# A minibinder against an O-methyltransferase

The target is an O-methyltransferase from Streptosporangiales, possibly a single domain of it. The site combines largely hydrophobic strands with neighbouring helices and loops, and includes several charged side chains.

Target sequence: MEVGSGCGVSGVYLMRGMPKDAVLTSVDIEPEHQRLAKQAYREAGLSGFRTRMIIGPALEVLPRLTDGAYDMVFCDAAKREYPEYLVDALRLLRPGGVVAFDNALWHDRVADPDRRDPDTEAIREVHRMIREDDRLVPLLIPVGDGLLCAVRRD

The starting binder, 63 residues in three helices: MTKKERAKAKFDRALKIFKKLGFKSSEKIEERVFKVFLEGFKNFGDTIEGEIYILNKVIKLLQ

Folding the sequences together gives this model.
């Protein structure tokens, strides 16, 4: 699953790492992003993959999705919503599943105590939530603007 | 600087931030993750393709 389809770039790479029988569920509030994403999938030769494109605000869509049905949740939408994406992801993931947050360093602002803007605070909060949850095995990957991952234990 | 040196500097900086935020990790895990990070950084740079490549590889290390 991905939260924030964009123009399909992350979805293309997610599908390349998936078995052929896997399903990509993509949630985006903007229909034009999803149209462009489907075009990108076709151009990359990925039309054979099963995709579910869901239009709507992530915080309204995610609660309706099936508990324990997902292997991975990739989050790259509204940073202020990241803590809520984590709560939903923990419900959606099977044991052994992975949640990943893009922009987890937020231009290194998460380490600066003088940065108190809502986006930085939300990313900082998701770091705390992952660190304090014994169900999760955390990892920070320093590629790009930081990729914070957590593996759900049994 | 070489790509390896840039990758190491970037990795060490991020690891310092990670630990400053209260996360803990072993030197063995850090070394294994760095090898995967270096491979992805050399092949893809700081792109979303590289992020997802590294993510897929590192998941296997944690399981």

All structures here are modelled, and every verdict on binding is a prediction drawn from those models rather than a measurement. Each mutant is made from the incumbent, the best design so far, and its mutations carry forward only if it takes over that role. Target residues are labelled as such; all others belong to the binder.

## Helix 3 and the target's strands

The first mutant combines F37D, E51D, V58T and I59V. F37 rests on target P142 and V143, E51 sits near the like-charged target D102, V58 touches target L139 and I141, and I59 meets target V98. Relative to the incumbent, these mutations make the predicted interaction weaker. No reliable pose emerges, but trading hydrophobic side chains for polar ones plausibly costs packing.

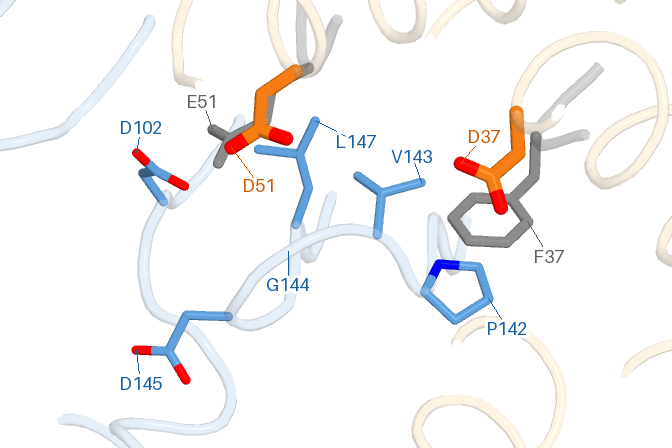
E51D and F37D near target D102, P142 and V143, with old side chains gray, new ones orange and target residues blue. These views use one predicted model apiece and draw its polar contacts as dashes; a bond that most other predictions lack is treated as absent in the text.

Next come F23Q, I48E, E51K and V58A. F23, in a loop, touches target H127, I130, R131 and P138, and I48 touches target V9, S10 and Y13; E51 and V58 sit as before. Predicted binding rises sharply, and this mutant becomes the incumbent. K51 forms a salt bridge with target D102, Q23 hydrogen-bonds to the backbone of target H127, and A58 touches target I141. E48 hydrogen-bonds to target S10, though it lies near target D102. Turning repulsion into attraction at position 51 is an appealing explanation, but no mutation is isolated here.

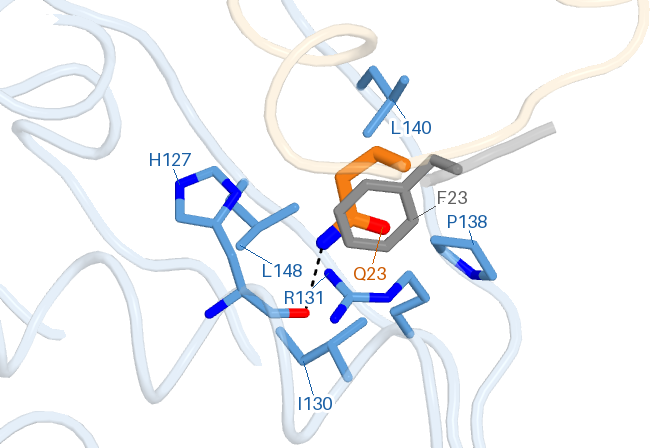
F23Q beside target H127, R131 and L140.

L55I alters a helix 3 leucine lying against target F74, A100 and L147. This form is predicted to perform far worse than the incumbent and has no dependable pose. Isoleucine branches closer to the backbone, so shape probably matters as well as hydrophobicity.

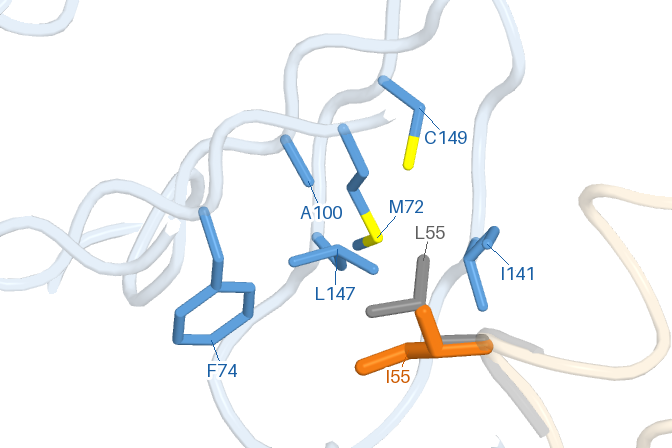
L55I among target F74, A100 and L147.

Q23E, F41V, E49H and K51M arrive together. Q23 bonds to target H127, F41 has no stable partner, E49 touches target Y13, and K51 pairs with target D102. The set makes the modelled interaction much weaker, leaving the pose uncertain. Methionine cannot keep the salt bridge, which is one possible cost.

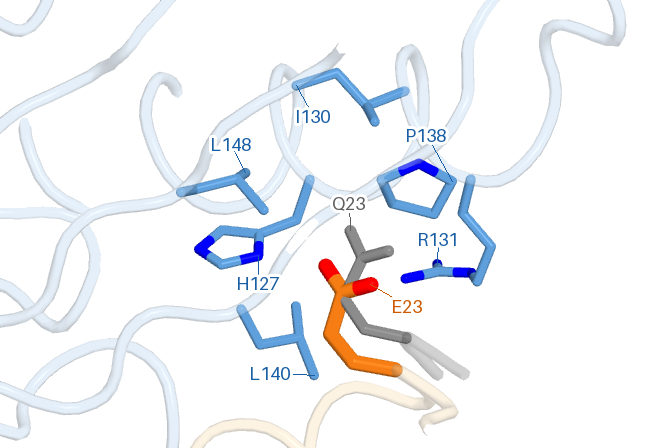
Q23E near target H127, P138 and L140.

## Helix 1 and the adjoining loop

L15A shortens a helix 1 side chain that touches target L140 and P142. Predicted binding drops steeply. A15 makes no lasting contact, and F18 loses target A104, G146 and L148, although I17 gains target A111. The leucine may help position its neighbour F18.

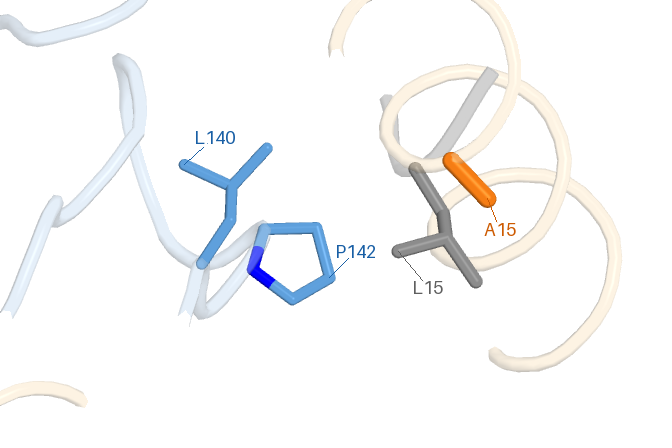
L15A beside target L140 and P142.

G22D replaces a loop glycine that grazes target R131. In the model, this form performs far worse than the incumbent. D22 now lies against that arginine, so the contacts do not explain the loss. Perhaps the loop needs a backbone conformation that glycine adopts more easily.

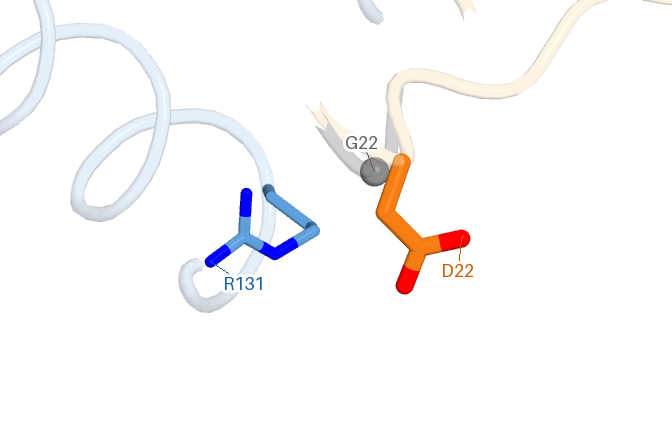
G22D beside target R131.

I17L changes a helix 1 residue resting on target L105 and D108. It makes the predicted interaction neither appreciably stronger nor weaker, and I17 stays. Leucine keeps both partners, suggesting that this spot accepts either shape.

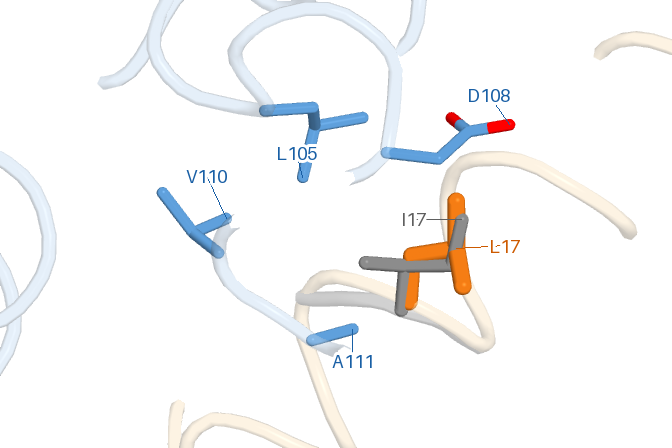
I17L near target L105, D108 and A111.

The next mutant carries F18Y, E48I, E49R and A58V. F18 nestles among target residues including L105, H127, L140 and L148; E48 bonds to target S10, E49 touches target Y13, and A58 meets target I141. Computed binding falls a long way, and the binder cannot be placed with confidence. Burying a tyrosine hydroxyl could be costly, though the other mutations may contribute.

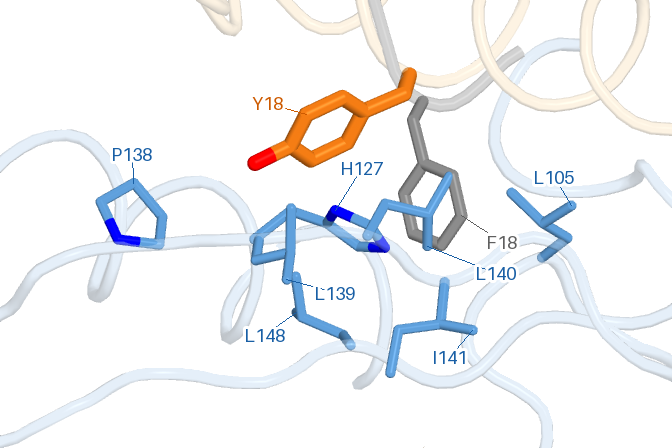
F18Y among target L105, H127, L140 and L148.

Q23Y puts a ring where glutamine contacts target L140 and the backbone of target H127. This form is expected to perform worse than the incumbent. Y23 bonds to both the backbone and side chain of target H127 and reaches target R131, P138 and L148. However, L15 loses its contacts and F18 loses target G146, so the bulk may unsettle helix 1.

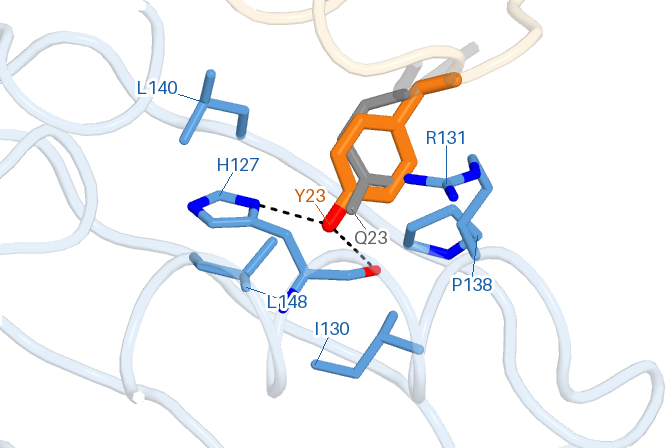
Q23Y among target H127, R131, P138 and L148.

## Salt bridges and nearby packing

F11E, K51I, A58L and L62K span the binder. F11 touches target P142, K51 pairs with target D102, A58 meets target I141, and L62 covers target L139 and V151. Together they make the predicted interaction far weaker, with no trustworthy pose. Removing a salt bridge and placing charges against hydrophobic surface are both plausible causes.

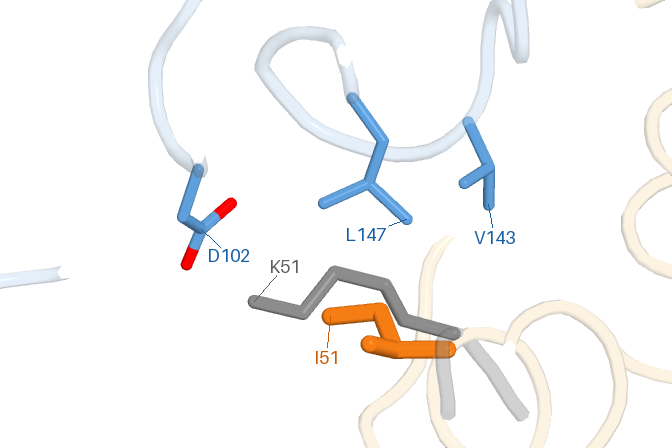
K51I, laid onto the earlier design's pose, near target D102, V143 and L147.

Another mutant combines R13Y, S25G, F41L and I52V. R13 forms a salt bridge with target D108, S25 touches target L140, F41 lacks a regular partner, and I52 meets target Y13, L14 and F74. Modelled binding drops heavily. Y13 only brushes target D108 and A111, G25 loses its contact, L41 skims target V143, and V52 no longer reaches target F74. I17 also leaves target D108. These losses probably add up.

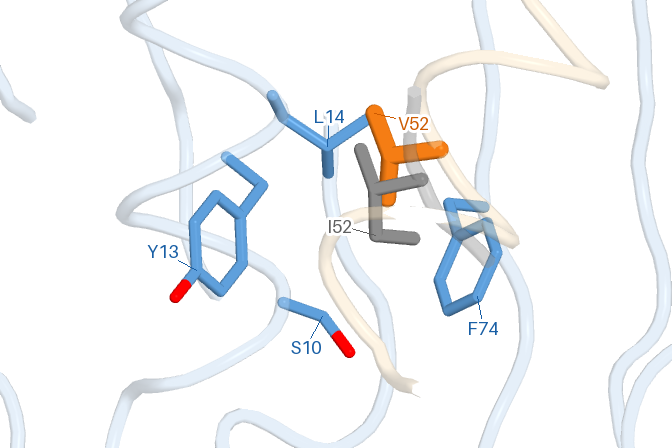
I52V near target Y13, L14 and F74.

## Around target H127

Q23E now appears alone, replacing the amide that contacts target H127 and L140 with a carboxylate. The form is predicted to perform far worse than the incumbent. E23 keeps both partners, its hydrogen bond moving from the histidine's backbone to its side chain, while F18 loses target L148. Such small shifts explain little; partly burying a charge may be the penalty.

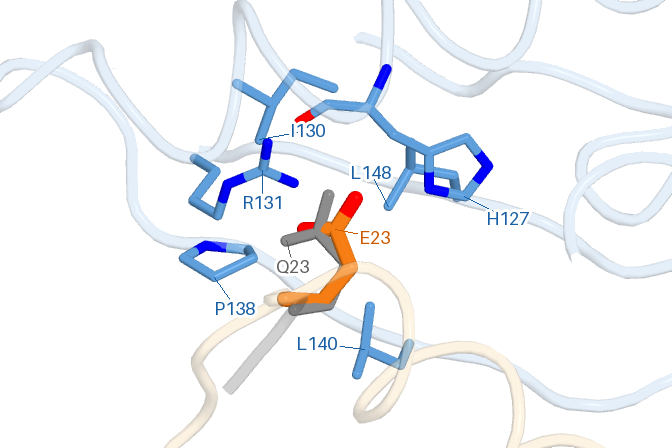
Q23E beside target H127, L140 and L148.

I17T, F18W, F37L and E49Q follow. I17 touches target L105 and D108, F18 fills the pocket beside target H127, F37 meets target V143, and E49 meets target Y13. The mutations make the computed interaction much weaker. Without a reliable pose, crowding by the larger tryptophan is only one guess.

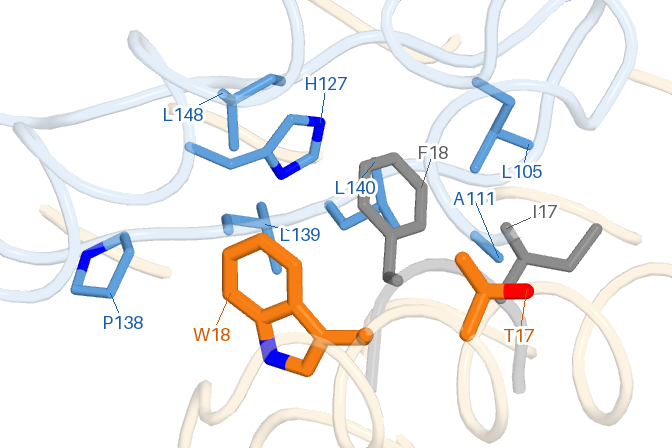
F18W and I17T near target L105, A111, H127 and L140.

Q23N removes a methylene from the glutamine that contacts target L140 and the backbone of target H127. Predicted binding rises, and the mutant becomes the incumbent. N23 hydrogen-bonds to the histidine's side chain and keeps target L140, while L62 gains target V137. Since glutamate and tyrosine also bond to that histidine, the advantage likely lies in being compact and neutral.

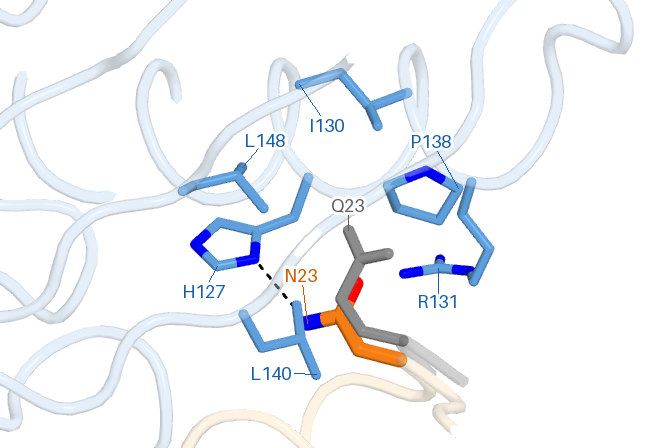
Q23N beside target H127, R131 and L140.

R13A, L21H, G22Y and K24L come as a group. R13 pairs with target D108, L21 rests on target V110 and H127, and G22 and K24 graze target R131 and L140, respectively. In the prediction, this form performs far worse than the incumbent and has no settled pose. Losing the salt bridge, the leucine's packing or the glycine's flexibility could each matter.

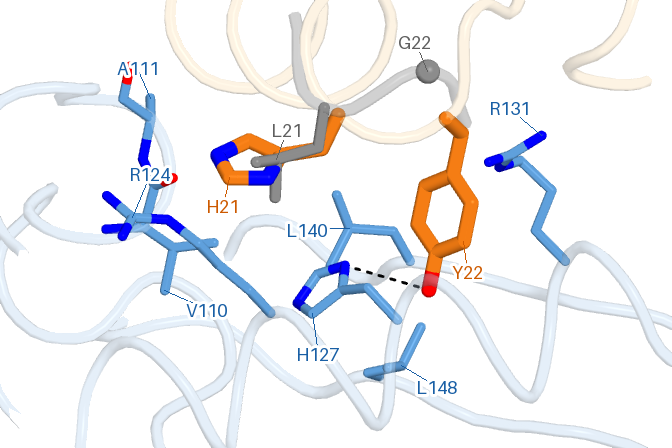
L21H and G22Y near target V110, H127 and R131.

## Along the face of helix 3

L55I returns, now alongside N23, with the leucine still against target F74, A100 and L147. It makes the predicted interaction far weaker. Of those partners, I55 keeps only target L147. F18, K51 and I52 also lose packing, although I59 gains target M72. This supports the inference that leucine's shape suits these strands.

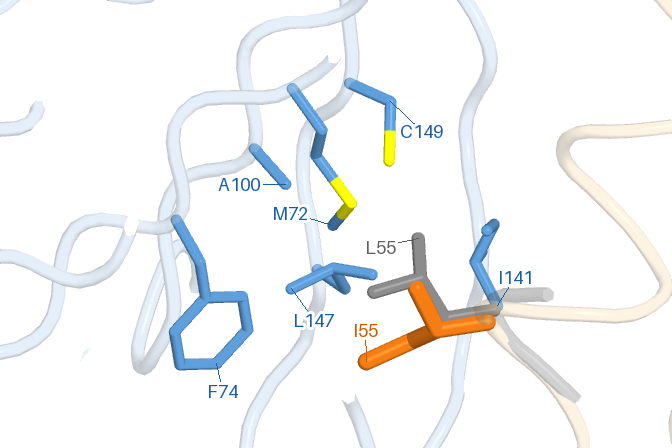
L55I among target M72, F74, A100 and L147.

The next set is F34Y, I54L, L61I and L62A. F34 and L61 have no consistent target partners, I54 touches target V143, and L62 touches target V137, L139 and V151. Modelled binding rises, giving a new incumbent. L54 adds target I141, I61 takes over target L139, A62 keeps target V137 and V151, and Y34 still has no partner. K10 gains target P142 and V143, while L15 loses its contacts and F18 loses target A104. Helix 3 may sit more snugly, but the credit belongs to the whole set.

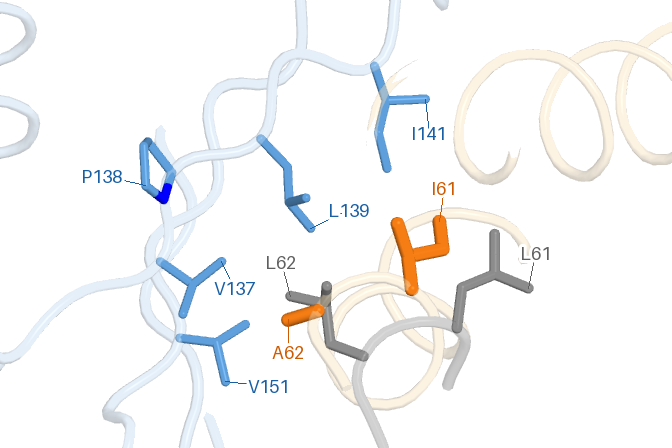
L62A and L61I near target V137, L139 and V151.

R13K, N23Y, T47L and I61R are tried together. R13 pairs with target D108, N23 bonds to target H127, T47 skims target V143, and I61 rests on target L139. This form is predicted to perform far worse than the incumbent, and its placement is uncertain. Bulk at position 23 and a charge facing target L139 are reasonable suspects.

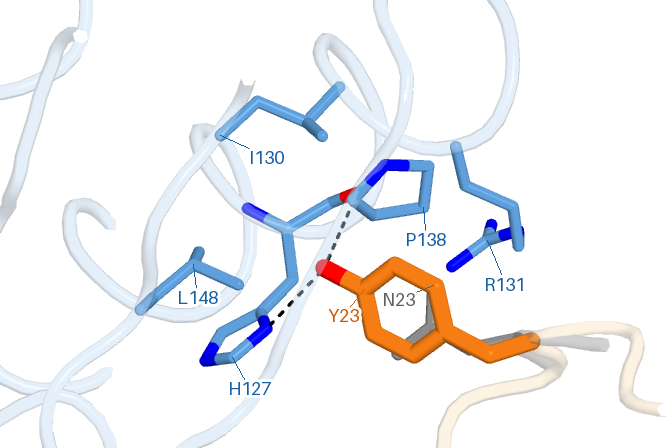
N23Y near target H127, R131 and P138.

## The assembled interface

The best design carries F23N, F34Y, I48E, E51K, I54L, V58A, L61I and L62A. It has a confidently modelled interface and is predicted to bind far better than the starting binder.

Its sequence: MTKKERAKAKFDRALKIFKKLGNKSSEKIEERVYKVFLEGFKNFGDTEEGKIYLLNKAIKIAQ

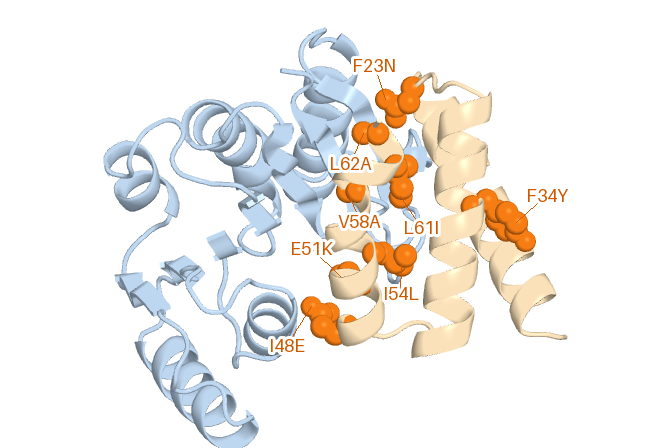
The whole final complex, with the target pale blue, the binder pale orange and side chains that differ from the start as orange spheres.

The predictions favor closely fitted hydrophobic side chains with a few well-placed polar ones. Single mutations give the firmest guidance: leucine over isoleucine at 55, leucine over alanine at 15, glycine over aspartate at 22, and a small neutral amide at 23, facing target H127. Position 17 accepts isoleucine or leucine. Because L15 no longer packs against the target in the best design, its role may be partly structural.

Grouped mutations suggest, less firmly, keeping K51 opposite target D102, R13 opposite target D108, and phenylalanines at 11, 18 and 37 along target L140 to V143. On helix 3, they favor L54 and I61 interleaved with alanines at 58 and 62. The predictions argue against acidic residues at 22 or 23, a bulky ring at 23 and, more tentatively, new charges on the hydrophobic contact face that have no opposite charge to meet.